The target was a bacterial protein annotated as containing the catalytic N-terminal domain of pyrroline-5-carboxylate reductase. Its binding site combined loops, helices and a strand, with both charged and nonpolar side chains.

Target sequence: MKLAFVGGTGPEGLGLAMRMALAGHEVAIGSRSTERGLEGATKVAEKVEGAKTSGGANAEVIPDADVVFLTFPYSGQEATLAALGSALDGKIVCNVVAPLEFQQGVGAVALNVPGNSALQESIKQLPNARIVSAFQNMSAEELQETEHPIDCDVLVCGRDVEAKQVVISLANQIQGVRGVDAGGPSQSRYVEMLTSLLININRKYKTQSSIKLVGLDGGH

Starting nanobody: EVQLVESGGGLVQPGGSLRLSCAASGFDFDDYSMSWVRQAPGKGLEWIGTITNYGSTDYNPSLKSLVTISRDNSKNTLYLQMNSLRAEDTATYYCAAGAAGYATDDVDFLKYWGQGTTVTVSS

Co-folded model of the target and the binder:
Amino acid sequence: MKLAFVGGTGPEGLGLAMRMALAGHEVAIGSRSTERGLEGATKVAEKVEGAKTSGGANAEVIPDADVVFLTFPYSGQEATLAALGSALDGKIVCNVVAPLEFQQGVGAVALNVPGNSALQESIKQLPNARIVSAFQNMSAEELQETEHPIDCDVLVCGRDVEAKQVVISLANQIQGVRGVDAGGPSQSRYVEMLTSLLININRKYKTQSSIKLVGLDGGH
Amino acid sequence: EVQLVESGGGLVQPGGSLRLSCAASGFDFDDYSMSWVRQAPGKGLEWIGTITNYGSTDYNPSLKSLVTISRDNSKNTLYLQMNSLRAEDTATYYCAAGAAGYATDDVDFLKYWGQGTTVTVSS
Repeated sequence: MKLAFVGGTGPEGLGLAMRMALAGHEVAIGSRSTERGLEGATKVAEKVEGAKTSGGANAEVIPDADVVFLTFPYSGQEATLAALGSALDGKIVCNVVAPLEFQQGVGAVALNVPGNSALQESIKQLPNARIVSAFQNMSAEELQETEHPIDCDVLVCGRDVEAKQVVISLANQIQGVRGVDAGGPSQSRYVEMLTSLLININRKYKTQSSIKLVGLDGGH
Repeated sequence: EVQLVESGGGLVQPGGSLRLSCAASGFDFDDYSMSWVRQAPGKGLEWIGTITNYGSTDYNPSLKSLVTISRDNSKNTLYLQMNSLRAEDTATYYCAAGAAGYATDDVDFLKYWGQGTTVTVSS
């Protein structure tokens, strides 16, 4: 498949792109500018031998994509989606956004999102896109360590059943990862909040932790 | 109560140098990448550069030879050193913070902003 990564030049976007390239997908790194997107594509090609990569401005990487990943912070969601507009119409979109901040003396704190979740806000903003959420709970550092598997469940939320199955299939292609259908869009707030919890646990134990749902033996 | 307060702006002659400071409070400075952004009169925002919370820097290629960004996490302070200033460098200079883990060269991804300090380069 061809996968585009909007705002994909940061550690999280690059890490996901590296894992998808390792699985044999073509990856296109999007950024504010063509030059920065091309730099991102070079980083993926340097990390993953034989990777099929391209890079460009966010709008340039979308037309040919089968799936579009949103790999920017919550603070950039409204403006970035407004700028892309109808370019995402009919596309399968994977929203990776976890709304959080870092408070002095506390650590990571999940934001109170007025529209309930970043996923639900993105669906409302772009009603003609097929938006699901996933991957919010994955460490950028572990994603970029492509030499070993990630022991993690990926919780996929959304109303579009076919889009969820595509994203679950992509998650299952990351070595050690299991994609899980976690229900409708309102469930995404719990998964988005989990990111803040995992960050704080990781700081306390000086490690990279993840989650797995005990009791899922592959059944649906 | 997040505050980013820029200082050190003012009038400078062409060819001169200037060092801007940004004092941060109300958030965990060590968890953010810090950026400098400028806006010339009547122009859009132009990203200058970013320094990660670990000290790695990335610069706008067009400004790279003219600027140096540094930070002192013990003082919650970000710095911009500018050299060989020209009239086109006249602008309001902003300090901004974005979360680690994301692209920092997109001003729409910057969460916290200062009020700016004005630099005027006058011949």

All structures and binding effects described here were computed, not measured. Numbering runs sequentially along each chain, without an antibody scheme, and "the parent" means the best design at the time of each trial.

## Trial 1: positions 28, 105 and 109

The variant p.Asp28Gly + p.Asp105Met + p.Phe109Tyr ranked far worse than the starting design. In the parent, binder Asp28 rested against target Gln104, Asp105 formed a salt bridge with target Arg36, and Phe109 nestled among target Gly7, Phe72, Pro73 and Gly76. The variant could not be placed reliably. Lost charge pairing or a crowded hydroxyl may have contributed.

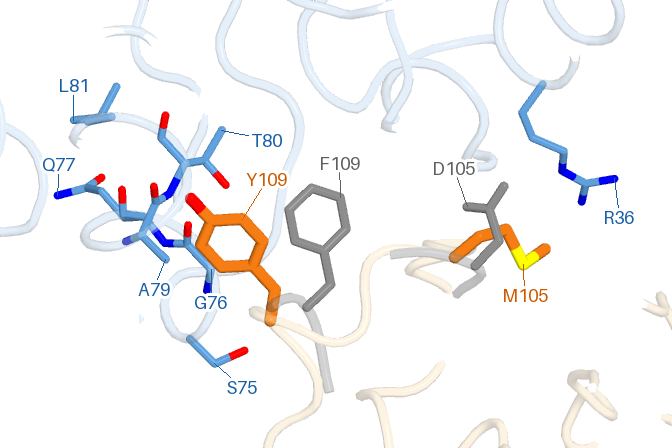
Substitutions p.Phe109Tyr and p.Asp105Met overlaid on the parent's pose near target Arg36, Ser75 and Gly76, with old side chains gray, new ones orange and target residues blue. Dashes in these pictures mark polar contacts in a single prediction; the discussion ignores those that don't recur across predictions.

## Trial 2: positions 102, 106 and 109

With p.Tyr102Val + p.Asp106Tyr + p.Phe109Leu, the nanobody was a far poorer predicted binder. The parent's Tyr102 and Phe109 both lay against target Phe72 and Pro73, while its Asp106 paired with target Arg32. No dependable pose emerged, perhaps because two rings and a salt bridge were removed together.

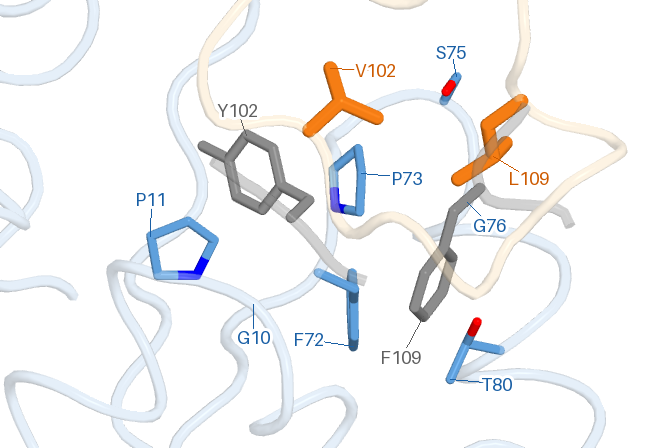
Substitutions p.Phe109Leu and p.Tyr102Val near target Pro11, Phe72 and Pro73.

## Trial 3: position 32

On its own, p.Tyr32Val scored far below the parent. Binder Tyr32, in CDR1, had leaned on target Phe102 and hydrogen-bonded to its backbone. The variant's placement was uncertain, but valine's shorter reach and lack of a hydroxyl offered a plausible explanation.

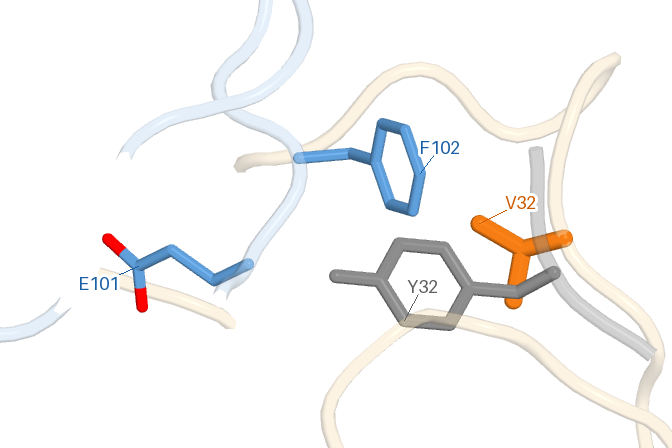
Substitution p.Tyr32Val overlaid on the parent's pose beside target Glu101 and Phe102.

## Trial 4: position 103

The substitution p.Ala103Gly was predicted to be harmful. Binder Ala103, in CDR3, had touched target Thr9, and the glycine variant had no well-defined pose. Removing the methyl group may have both cost that contact and loosened the loop.

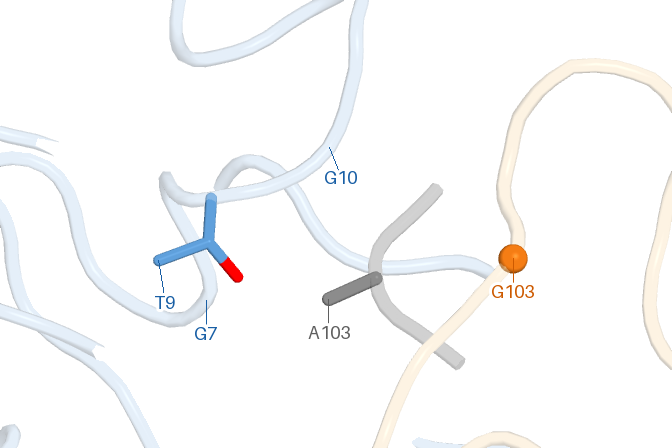
Substitution p.Ala103Gly overlaid on the parent's pose near target Gly7, Thr9 and Gly10.

## Trial 5: position 105

The variant p.Asp105Trp ranked worse than the parent. Binder Asp105 had lain against target Arg36 and paired with its positive charge. Tryptophan can stack on arginine, but no trustworthy pose supported that here, suggesting that the small acid was the better partner.

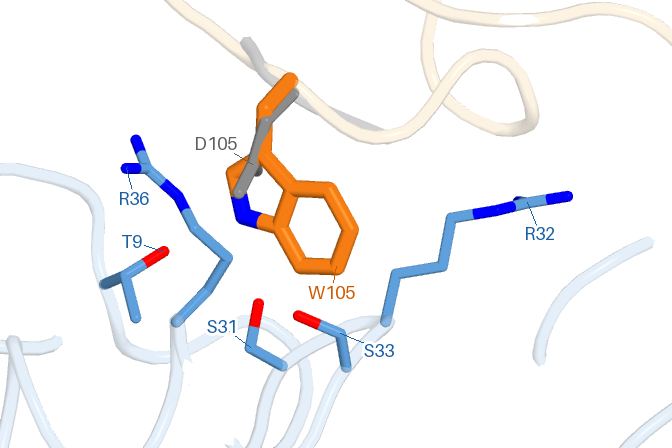
Substitution p.Asp105Trp overlaid on the parent's pose near target Thr9, Arg32 and Arg36.

## Trial 6: positions 27, 101 and 105

The modelled interface deteriorated sharply with p.Phe27Thr + p.Gly101Ile + p.Asp105Tyr. Binder Phe27 had only grazed target Phe102 and Gln104, whereas Gly101 shared a backbone hydrogen bond with target Glu12. The new contacts could not be established. Branched bulk at 101 and loss of the Asp105 salt bridge were both possible causes.

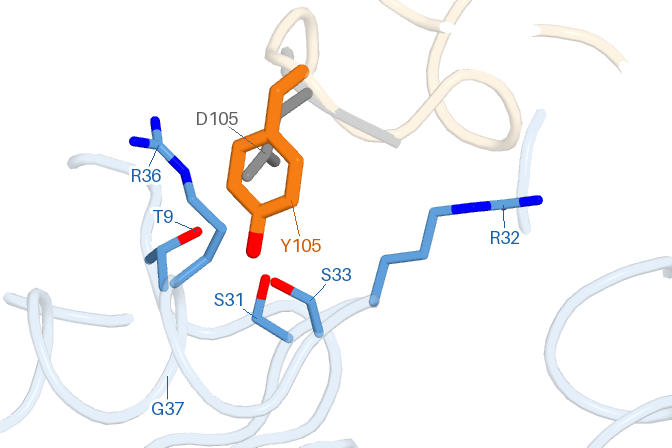
Substitution p.Asp105Tyr overlaid on the parent's pose near target Thr9, Arg32 and Arg36.

## Trial 7: position 101

The variant p.Gly101Ala ranked better and became the parent. Binder Ala101 kept the backbone hydrogen bond to target Glu12, while target Ser75 lost its hydrogen bond with binder Phe109 and its contact with binder Lys111. The contacts therefore did not explain the gain, although alanine may have steadied CDR3 by restricting its backbone.

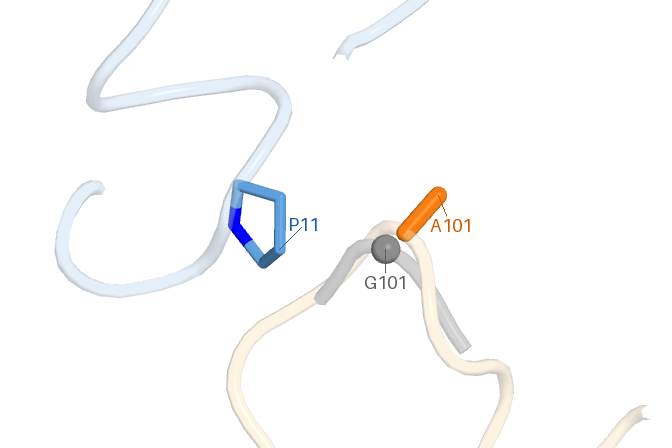
Substitution p.Gly101Ala beside target Pro11.

## Trial 8: positions 58, 102 and 105

Combining p.Asp58Glu + p.Tyr102Asp + p.Asp105Trp gave a far poorer predicted binder. In the parent, Asp58 of CDR2 and Asp105 both formed salt bridges with target Arg36, and Tyr102 fitted against target Glu12, Thr71, Phe72 and Pro73. The variant's pose was unresolved. An aspartate at 102 would probably sacrifice ring packing and bring negative charge near target Glu12, though its effect was not isolated.

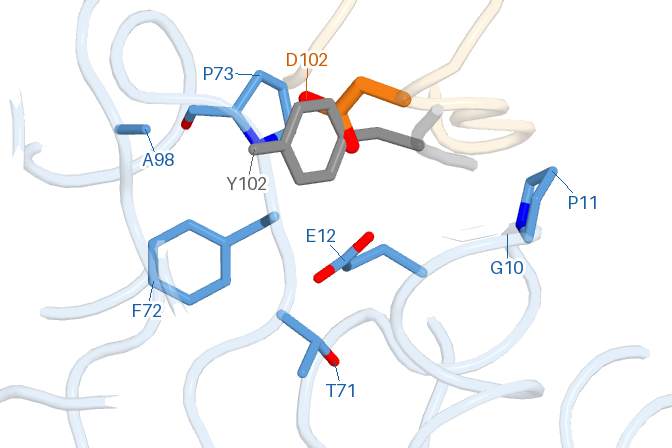
Substitution p.Tyr102Asp overlaid on the parent's pose among target Glu12, Thr71, Phe72 and Pro73.

## Trial 9: position 102

The modelled interface improved with p.Tyr102Phe, which was carried forward. Binder Phe102 touched the same target residues as the tyrosine had, and the backbone of binder Phe109 regained its hydrogen bond to target Ser75. The ring apparently supplied the useful packing. Burying a hydroxyl without a good partner costs energy, which may explain the preference for phenylalanine.

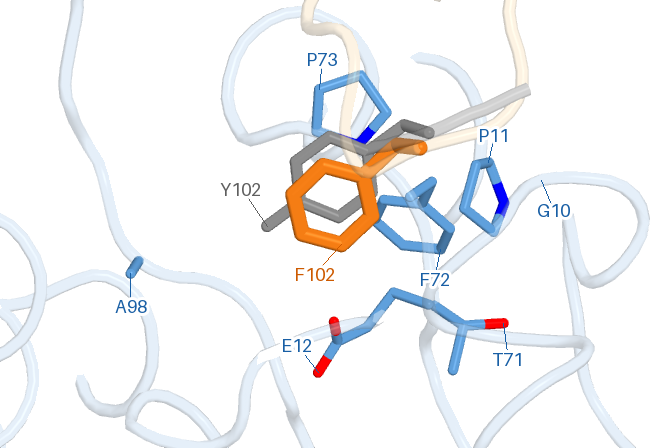
Substitution p.Tyr102Phe among target Glu12, Thr71, Phe72 and Pro73.

## Trial 10: position 101

The variant p.Ala101Tyr scored far below the parent. Binder Tyr101 retained the backbone bond to target Glu12 and added packing against target Phe102, so contacts alone did not account for the decline. A position that suited a methyl group may have accommodated a large ring only with strain.

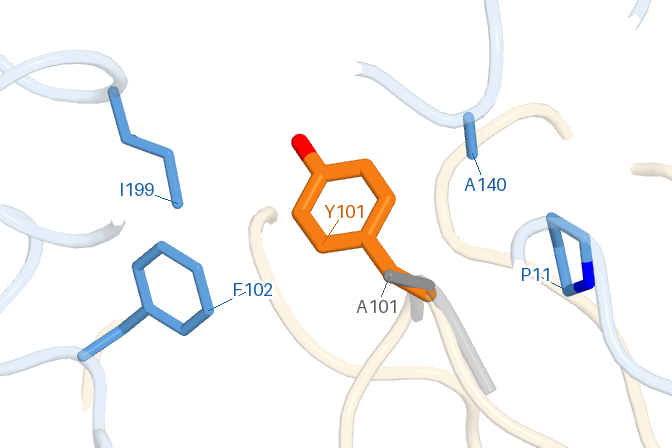
Substitution p.Ala101Tyr near target Pro11, Phe102, Ala140 and Ile199.

## Trial 11: positions 28, 33 and 52

The combination p.Asp28Thr + p.Ser33Ala + p.Thr52Ser scored above the parent and replaced it. In the outgoing parent, Asp28 lay against target Phe102, whereas the new Thr28 lay against target Gln104. Binder positions 33 in CDR1 and 52 in CDR2 made no consistent target contact before or after. They could still have influenced loop shape, so no single substitution could be credited.

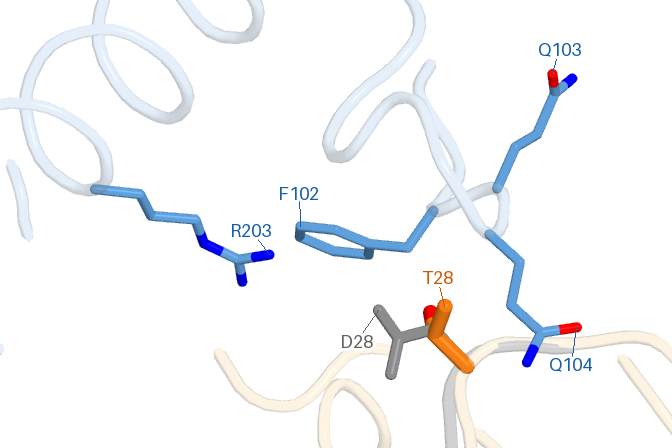
Substitution p.Asp28Thr near target Phe102, Gln104 and Arg203.

## Trial 12: position 32

Applied to the current parent, p.Tyr32Val ranked worse. Binder Val32 still touched target Phe102 but lacked the hydrogen bond to its backbone, and binder Thr28 lost contact with target Gln104. Binder Asp58 gained packing on target Arg36 and was no longer close to the like charge of target Glu39, evidently without compensating. Together with trial 3, this suggested that nonpolar contact alone could not replace the tyrosine.

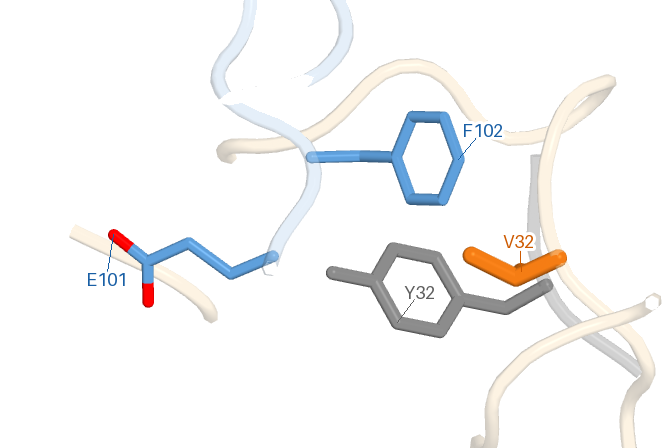
Substitution p.Tyr32Val beside target Glu101 and Phe102.

## Trial 13: positions 99, 100 and 102

Together, p.Ala99Phe + p.Ala100Gly + p.Phe102Tyr were predicted to be harmful. Binder Ala99 had only brushed target Pro73, whereas Phe99 reached target Leu100, Glu101 and Phe102. Binder position 100 stayed in marginal contact with target Pro11, and the ring at 102 kept its neighbours. Elsewhere, binder Asp58 lost a salt bridge to target Lys43, and Asp105 lost a hydrogen bond to target Thr9. These losses, the restored hydroxyl or a more flexible loop may have outweighed the added packing.

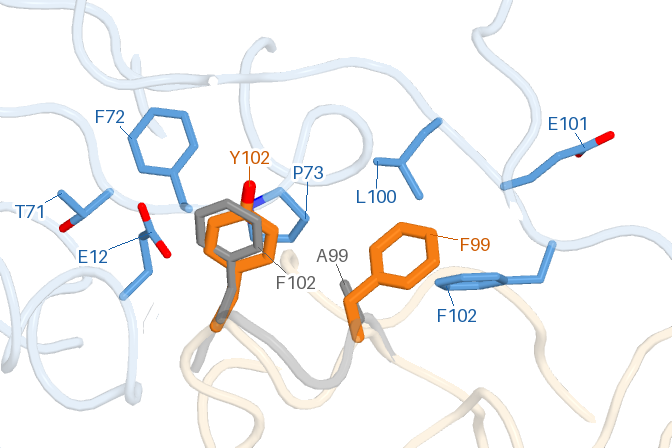
Substitutions p.Phe102Tyr and p.Ala99Phe near target Phe72, Pro73, Leu100 and Phe102.

## Trial 14: positions 100, 102 and 108

The variant p.Ala100Val + p.Phe102Lys + p.Asp108Ser ranked far worse. In the parent, Ala100 skimmed target Pro11, Phe102 sat against target Phe72 and Pro73, and Asp108 paired with target Arg32 while touching target Ala79. No reliable pose was obtained. Putting a charge in the ring's place and removing a salt bridge were plausible but inseparable causes.

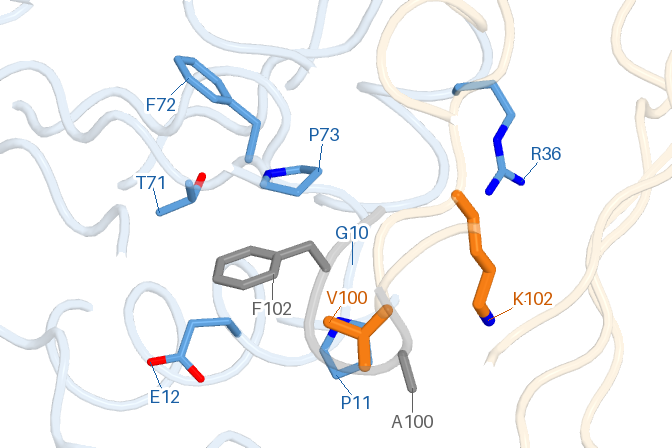
Substitutions p.Phe102Lys and p.Ala100Val overlaid on the parent's pose near target Pro11, Glu12, Phe72 and Pro73.

## The overall best design

The design from trial 11 ranked highest and was a far better predicted binder than the start. It carried p.Asp28Thr + p.Ser33Ala + p.Thr52Ser + p.Gly101Ala + p.Tyr102Phe.

Final sequence: EVQLVESGGGLVQPGGSLRLSCAASGFTFDDYAMSWVRQAPGKGLEWIGTISNYGSTDYNPSLKSLVTISRDNSKNTLYLQMNSLRAEDTATYYCAAGAAAFATDDVDFLKYWGQGTTVTVSS

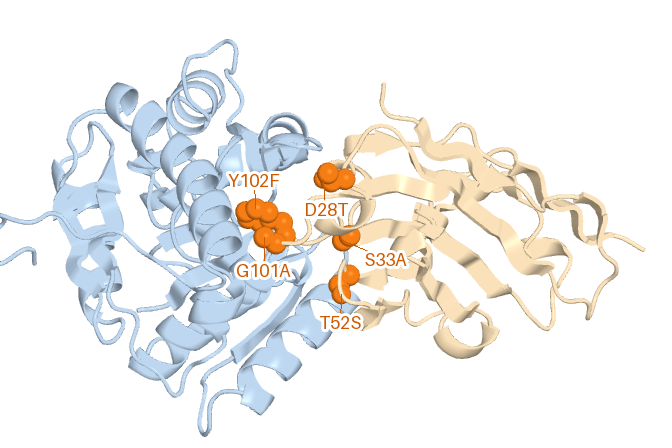
The final complex, with the target pale blue, the binder pale orange and side chains that differ from the start as orange spheres.

The predictions favored a binder with phenylalanines at 102 and 109 around target Phe72 and Pro73, although 109 was changed only in combinations. They preferred alanine to glycine at binder positions 101 and 103, and tyrosine to valine at 32, where it bonded to the backbone of the target's strand.

Acidic binder residues met the target's basic ones in the model: Asp58 and Asp105 at Arg36, Asp106 and Asp108 at Arg32, and Asp31 at Arg203. Of these acids, only Asp105 was changed alone. The predictions argued against bulk at binder position 101, and disfavored variants that removed the acids from CDR3 or put a small or charged side chain in place of the ring at 102.